Biochemist: The target is a VapC family toxin from a type II toxin-antitoxin system of Nevskia ramosa, and the binder is a nanobody, numbered sequentially along its chain.

Target: MFLVDTSAWIEFGSRQPRAVGKRLRALIDSDIAIFVTGTIVQEVLQGARDESHFQRMRTWFAPHRIATPEHAFNTHAAAASLYARCRWKGFTPRSSNDCLIAQIALDFDLTLLHDDSDFEKMAKVEPRLRLA

Starting nanobody: QVQLVESGGGLVQPGGSLRLSCAASGFTFSDYSMNWYRQVPGQGLEWVTSITKKGRIYYADSVKGRFTVSRDNPKSTVSLQMNSLKPEDTGVYYCMAPDPKDGFDNHWGQGTQVTVSS

Where does it sit?

Structural biologist: On a mostly helical surface, including the target's W9, F12, W60 and F61, with D31, P63 and R65 in adjoining loops. All structures and binding outcomes here are computed rather than measured, and may be mistaken.

Biochemist: Each mutant is compared with the best design so far, the reference. The binder's T52, in CDR2, hydrogen-bonds to and packs against target D31. How does T52→K compare?

Structural biologist: It probably underperforms the starting design by far. No reliable pose emerges, so I can only infer that lysine, despite its complementary charge, is too long for threonine's close fit.

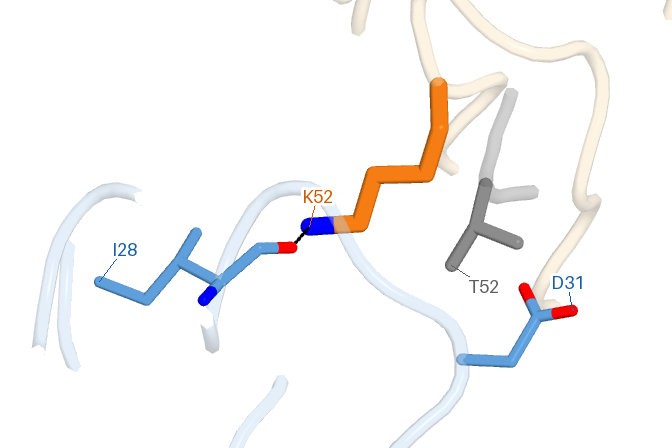
T52→K near target I28 and D31, with the old side chain gray, the new one orange and target residues blue. Dashes in these pictures mark polar contacts in a single prediction; the text goes by what most predictions agree on, which may be fewer bonds.

Biochemist: The binder's G103, in CDR3, grazes target F12, G13, R25 and W60. Does G103→S impair binding?

Structural biologist: Yes, severely, the prediction says. The docking becomes uncertain; perhaps the loop needs a backbone shape that glycine adopts most easily.

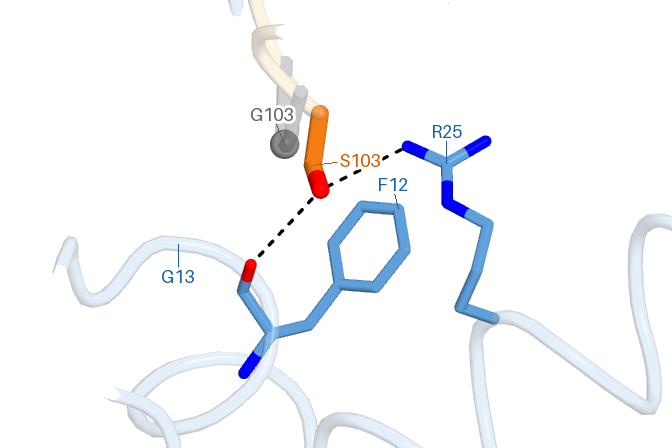
G103→S with target F12, G13 and R25.

Biochemist: What's the likely effect of Y58→D in CDR2, where the tyrosine has no lasting target contact?

Structural biologist: Likely a gain in binding, and this becomes the reference. Aspartate forms a salt bridge with target R65, which seems to outweigh the binder's R56 now lying near that same positive charge.

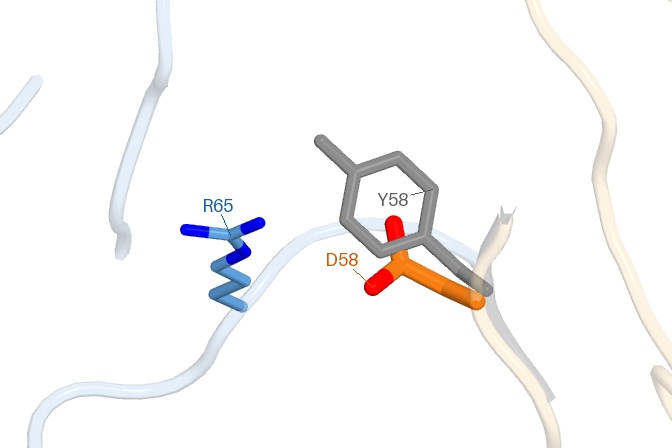
Y58→D with target R65.

Biochemist: That binder R56 also makes a salt bridge to target D31. How does R56→T compare?

Structural biologist: It probably underperforms the reference. Threonine only brushes D31, so losing the bridge apparently costs more than relieving the repulsion from R65 saves.

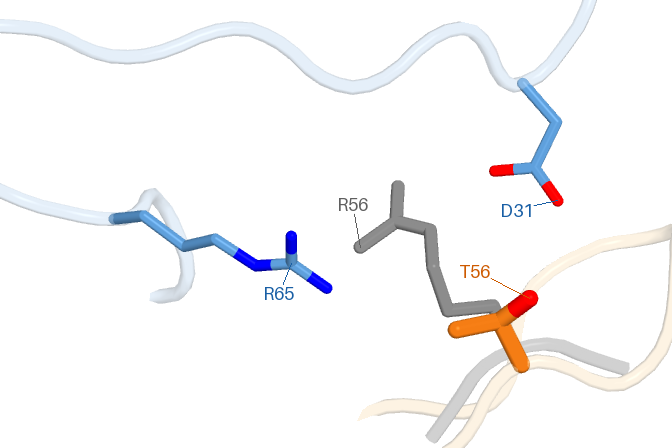
Binder R56→T with target D31 and R65.

Biochemist: The binder's N106, in CDR3, lightly touches the target's R56, T59 and W60. Is binding impaired by N106→Q?

Structural biologist: Not at all; it's predicted to be greatly enhanced, so this joins Y58→D in the reference. Glutamine packs against target R56 and hydrogen-bonds to its backbone and to T59. The extra methylene presumably brings the amide within reach.

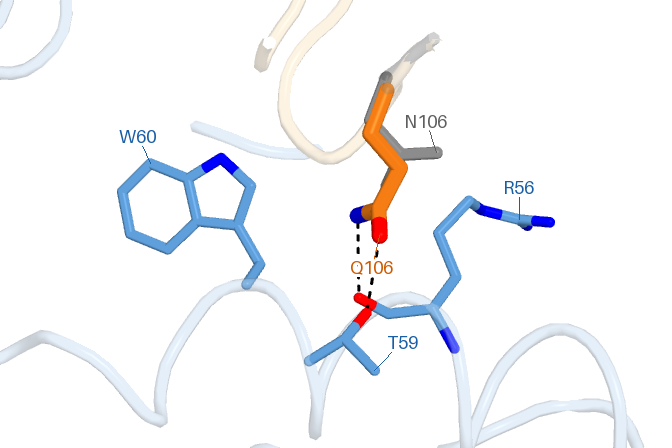
N106→Q with target R56, T59 and W60.

Biochemist: What should we expect from T52→I, at the threonine bonded to target D31?

Structural biologist: Likely a loss in binding. Isoleucine only skims target S30 and D31, while the binder's K54 loses its hydrogen bond to the S30 backbone and its R56 loses the D31 bridge. Since lysine also fares poorly, a compact hydroxyl-bearing residue seems to organize this patch.

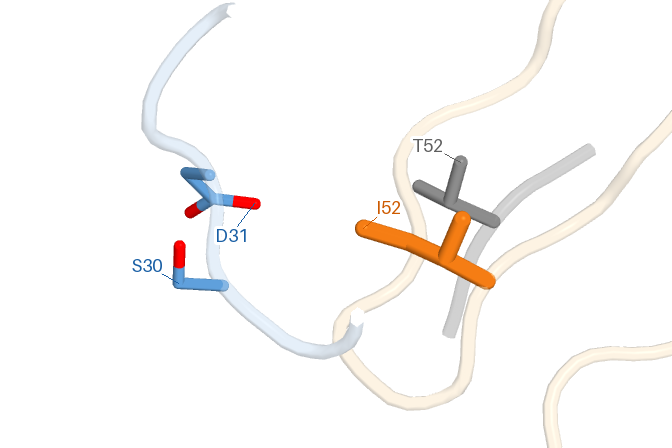
T52→I with target S30 and D31.

Biochemist: The binder's S50, in CDR2, just reaches target P63. How does S50→T measure up?

Structural biologist: It probably matches the reference, which stays. Threonine's contact is equally faint, so the added methyl appears to contribute little.

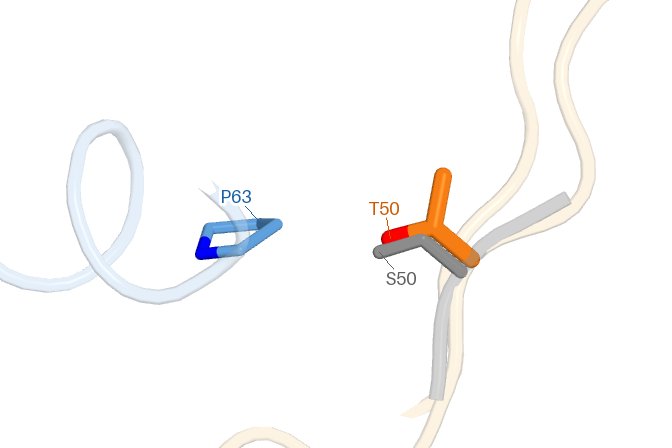
S50→T with target P63.

Biochemist: The binder's M96, in CDR3, grazes target T59. Does M96→L hurt binding?

Structural biologist: Yes, it's predicted to. Leucine grazes T59 too, but the binder's Q106 stops packing against target R56. Unbranched methionine may help position that glutamine.

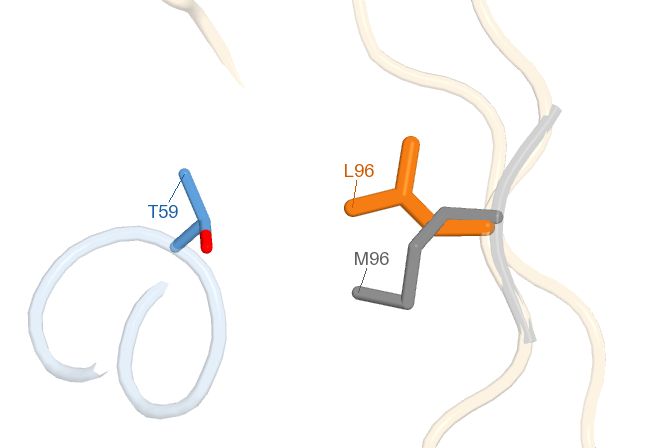
M96→L with target T59.

Biochemist: What's the likely effect of D102→N, at a CDR3 residue in marginal contact with target R25?

Structural biologist: Likely a gain, and it's carried into the reference. Its own contact stays marginal, but the binder's P100 now also packs against target F12, D29 and W60. Removing the charge may let the loop settle closer.

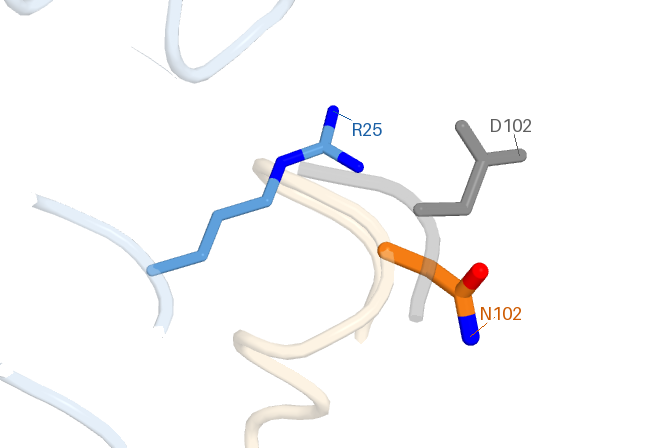
D102→N with target R25.

Biochemist: The binder's F104, in CDR3, nestles against target W9, F12, G13, M57, W60 and F61. Evaluate F104→L.

Structural biologist: It probably falls far below the reference. No dependable pose is found, suggesting that this largely aromatic pocket needs a broad, flat ring that leucine cannot imitate.

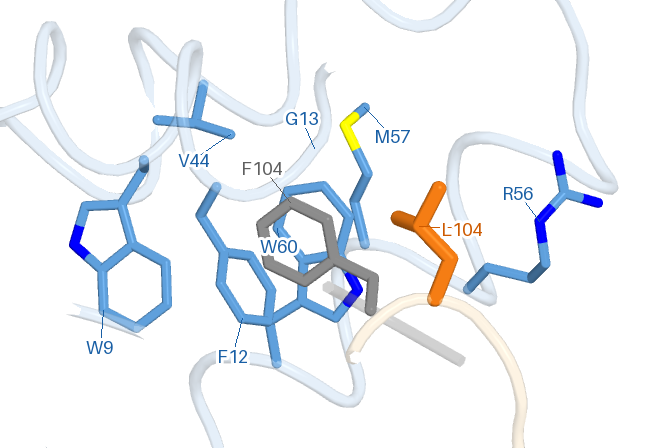
F104→L with target W9, F12, G13, V44, R56, M57 and W60.

Biochemist: Is binding impaired by S50→M, at the serine that skims target P63?

Structural biologist: No, it's predicted to be preserved, and the reference stands. Methionine does pack against P63, but that contact evidently adds little.

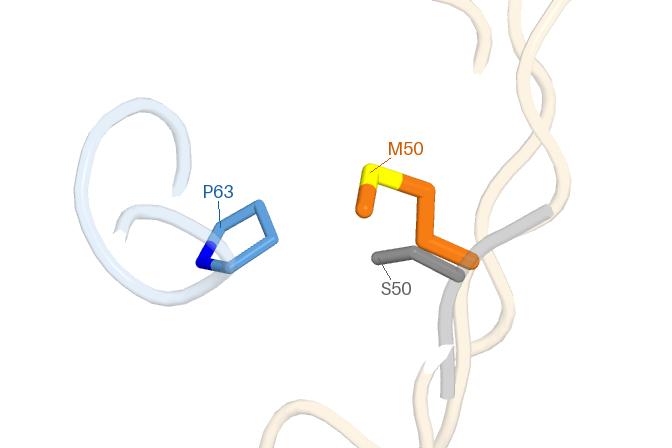
S50→M with target P63.

Biochemist: What would G103→W do, given the glycine's light touch on target F12, G13, R25 and W60?

Structural biologist: Likely weaken binding. Tryptophan packs against target W9, F12, G13, W60 and F61, and its backbone hydrogen-bonds to W60; the binder's K53 also gains packing on target D29. But the binder's P98 leaves W60, and its P100 leaves target F12 and I28. The new contacts seem to come at the expense of the loop's fit.

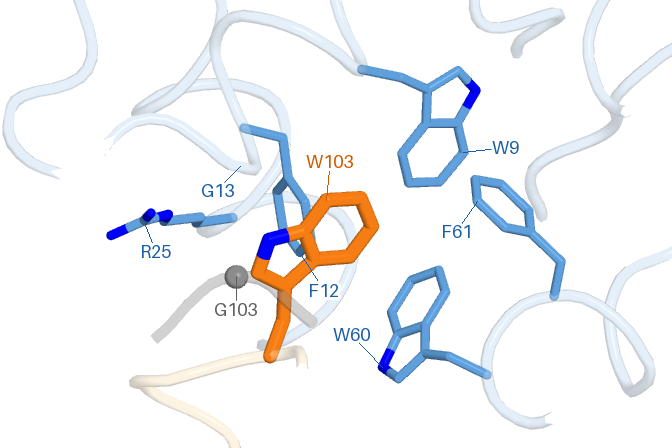
G103→W with target W9, F12, G13, R25, W60 and F61.

Biochemist: How does S50→L compare, replacing the serine at the edge of target P63?

Structural biologist: It probably matches the reference, so serine stays. Leucine hardly meets P63 either; the position appears tolerant of different sizes and polarities.

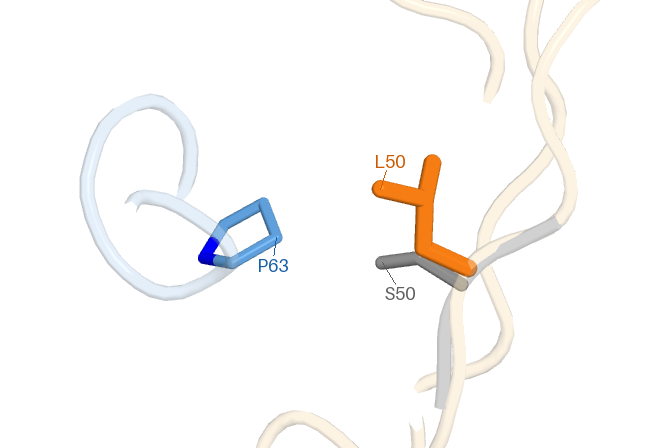
S50→L with target P63.

Biochemist: The binder's N102 brushes target R25. Does N102→Y impair binding?

Structural biologist: Yes, according to the prediction. Tyrosine gets no firmer hold on R25, and the binder's P100 and K101 lose their packing against target D29. Taken with the aspartate result, this suggests the loop sits best with something small and neutral here.

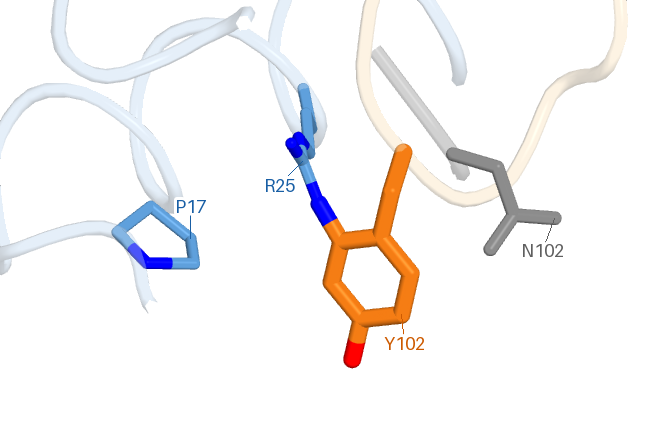
N102→Y with target P17 and R25.

Biochemist: The binder's D99, in CDR3, scarcely contacts target W60. What's the likely effect of D99→I?

Structural biologist: Likely a loss. Isoleucine finds no stable partner. The binder's K101 gains packing and its G103 a backbone hydrogen bond, both with target R25, but its P100 leaves target F12 and I28, and its K53 loses a salt bridge to target D29. Aspartate may help hold the loop's shape.

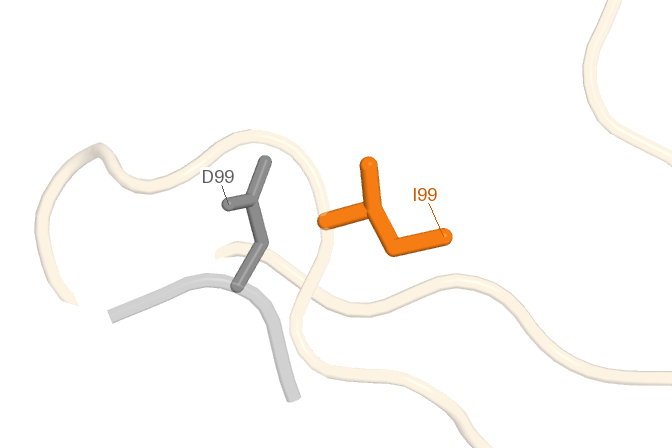
Close-up of D99→I, with no target residue near enough to be drawn.

Biochemist: The binder's P100 rests against target F12, I28, D29 and W60. Evaluate P100→N.

Structural biologist: It probably performs like the reference, which is kept. Asparagine still packs against I28 and hydrogen-bonds to W60. That may offset lost packing, including the binder's P98 on W60 and K101 on D29.

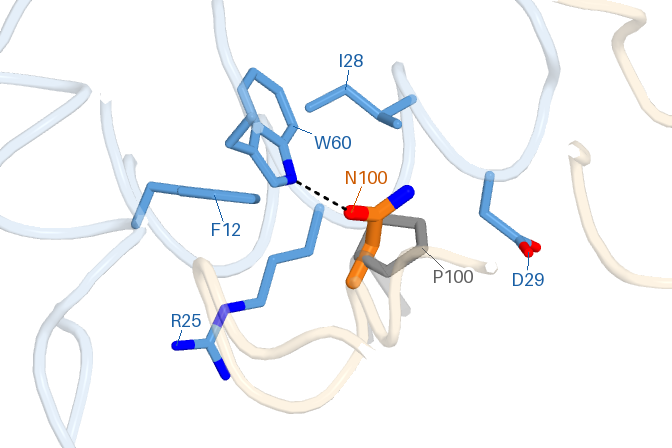
P100→N with target F12, R25, I28, D29 and W60.

Biochemist: Is binding impaired by G103→H, at the glycine grazing target F12, G13, R25 and W60?

Structural biologist: Yes, the predicted loss is large. Histidine packs against target F12, R25, I28 and W60, and the binder's K53 against D29, but the binder's P100 comes away from F12, I28 and D29. Small serine does worse than bulky tryptophan, so glycine's backbone freedom is a likelier explanation than size alone.

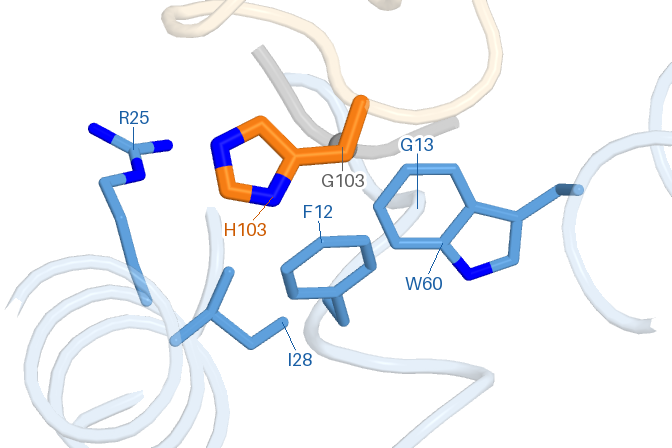
G103→H with target F12, G13, R25, I28 and W60.

Biochemist: What's the likely effect of F104→N, at the ring lodged among target W9, F12, G13, M57, W60 and F61?

Structural biologist: Likely a large loss, with no trustworthy pose. A small polar amide presumably leaves the pocket unfilled, and like leucine it lacks the ring.

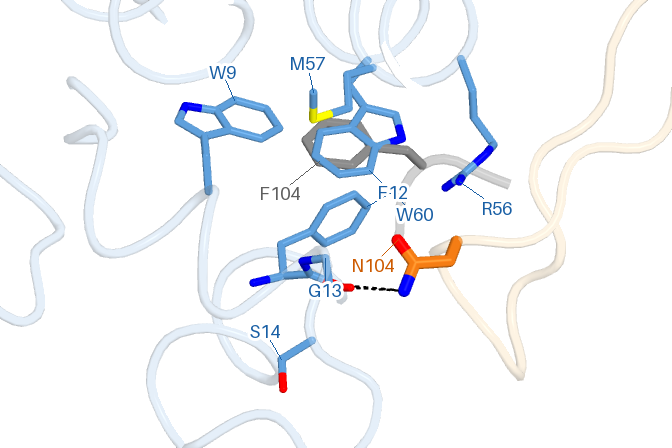
F104→N with target W9, F12, G13, S14, R56, M57 and W60.

Biochemist: Which design comes out best overall?

Structural biologist: Y58→D + N106→Q + D102→N, predicted to bind far better than the start, with a confidently modelled interface.

Its sequence: QVQLVESGGGLVQPGGSLRLSCAASGFTFSDYSMNWYRQVPGQGLEWVTSITKKGRIDYADSVKGRFTVSRDNPKSTVSLQMNSLKPEDTGVYYCMAPDPKNGFDQHWGQGTQVTVSS

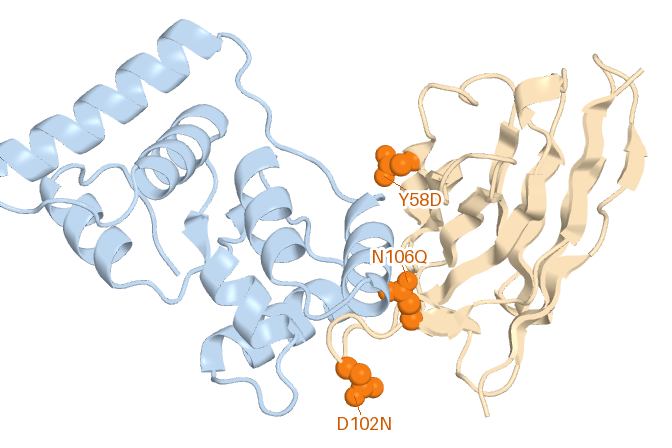
The final complex, with the target pale blue, the binder pale orange and the side chains that differ from the start as orange spheres.

Biochemist: So what does this target want from a binder?

Structural biologist: The predictions favor an aromatic ring at binder position 104 for the hydrophobic pocket, glycine at 103, and glutamine at 106 to reach target R56 and T59. Binder M96, D99 and a small, neutral N102 appear to support that loop indirectly.

In CDR2 they favor threonine at 52 against target D31, with lysines at 53 and 54 engaging target D29 and S30. They also prefer aspartate at 58 and arginine at 56, although neither one's salt bridge is evident in the final model. The binder's framework Y37, L45, W47 and W108 meet target R58, T59, A62 and P63, but their importance is untested.

Binder position 50 looks permissive, and 100 accepts asparagine as well as proline. The predictions argue against removing the ring at 104, adding a side chain at 103, enlarging 52, or gaining contacts at one residue by unseating the rest of CDR3.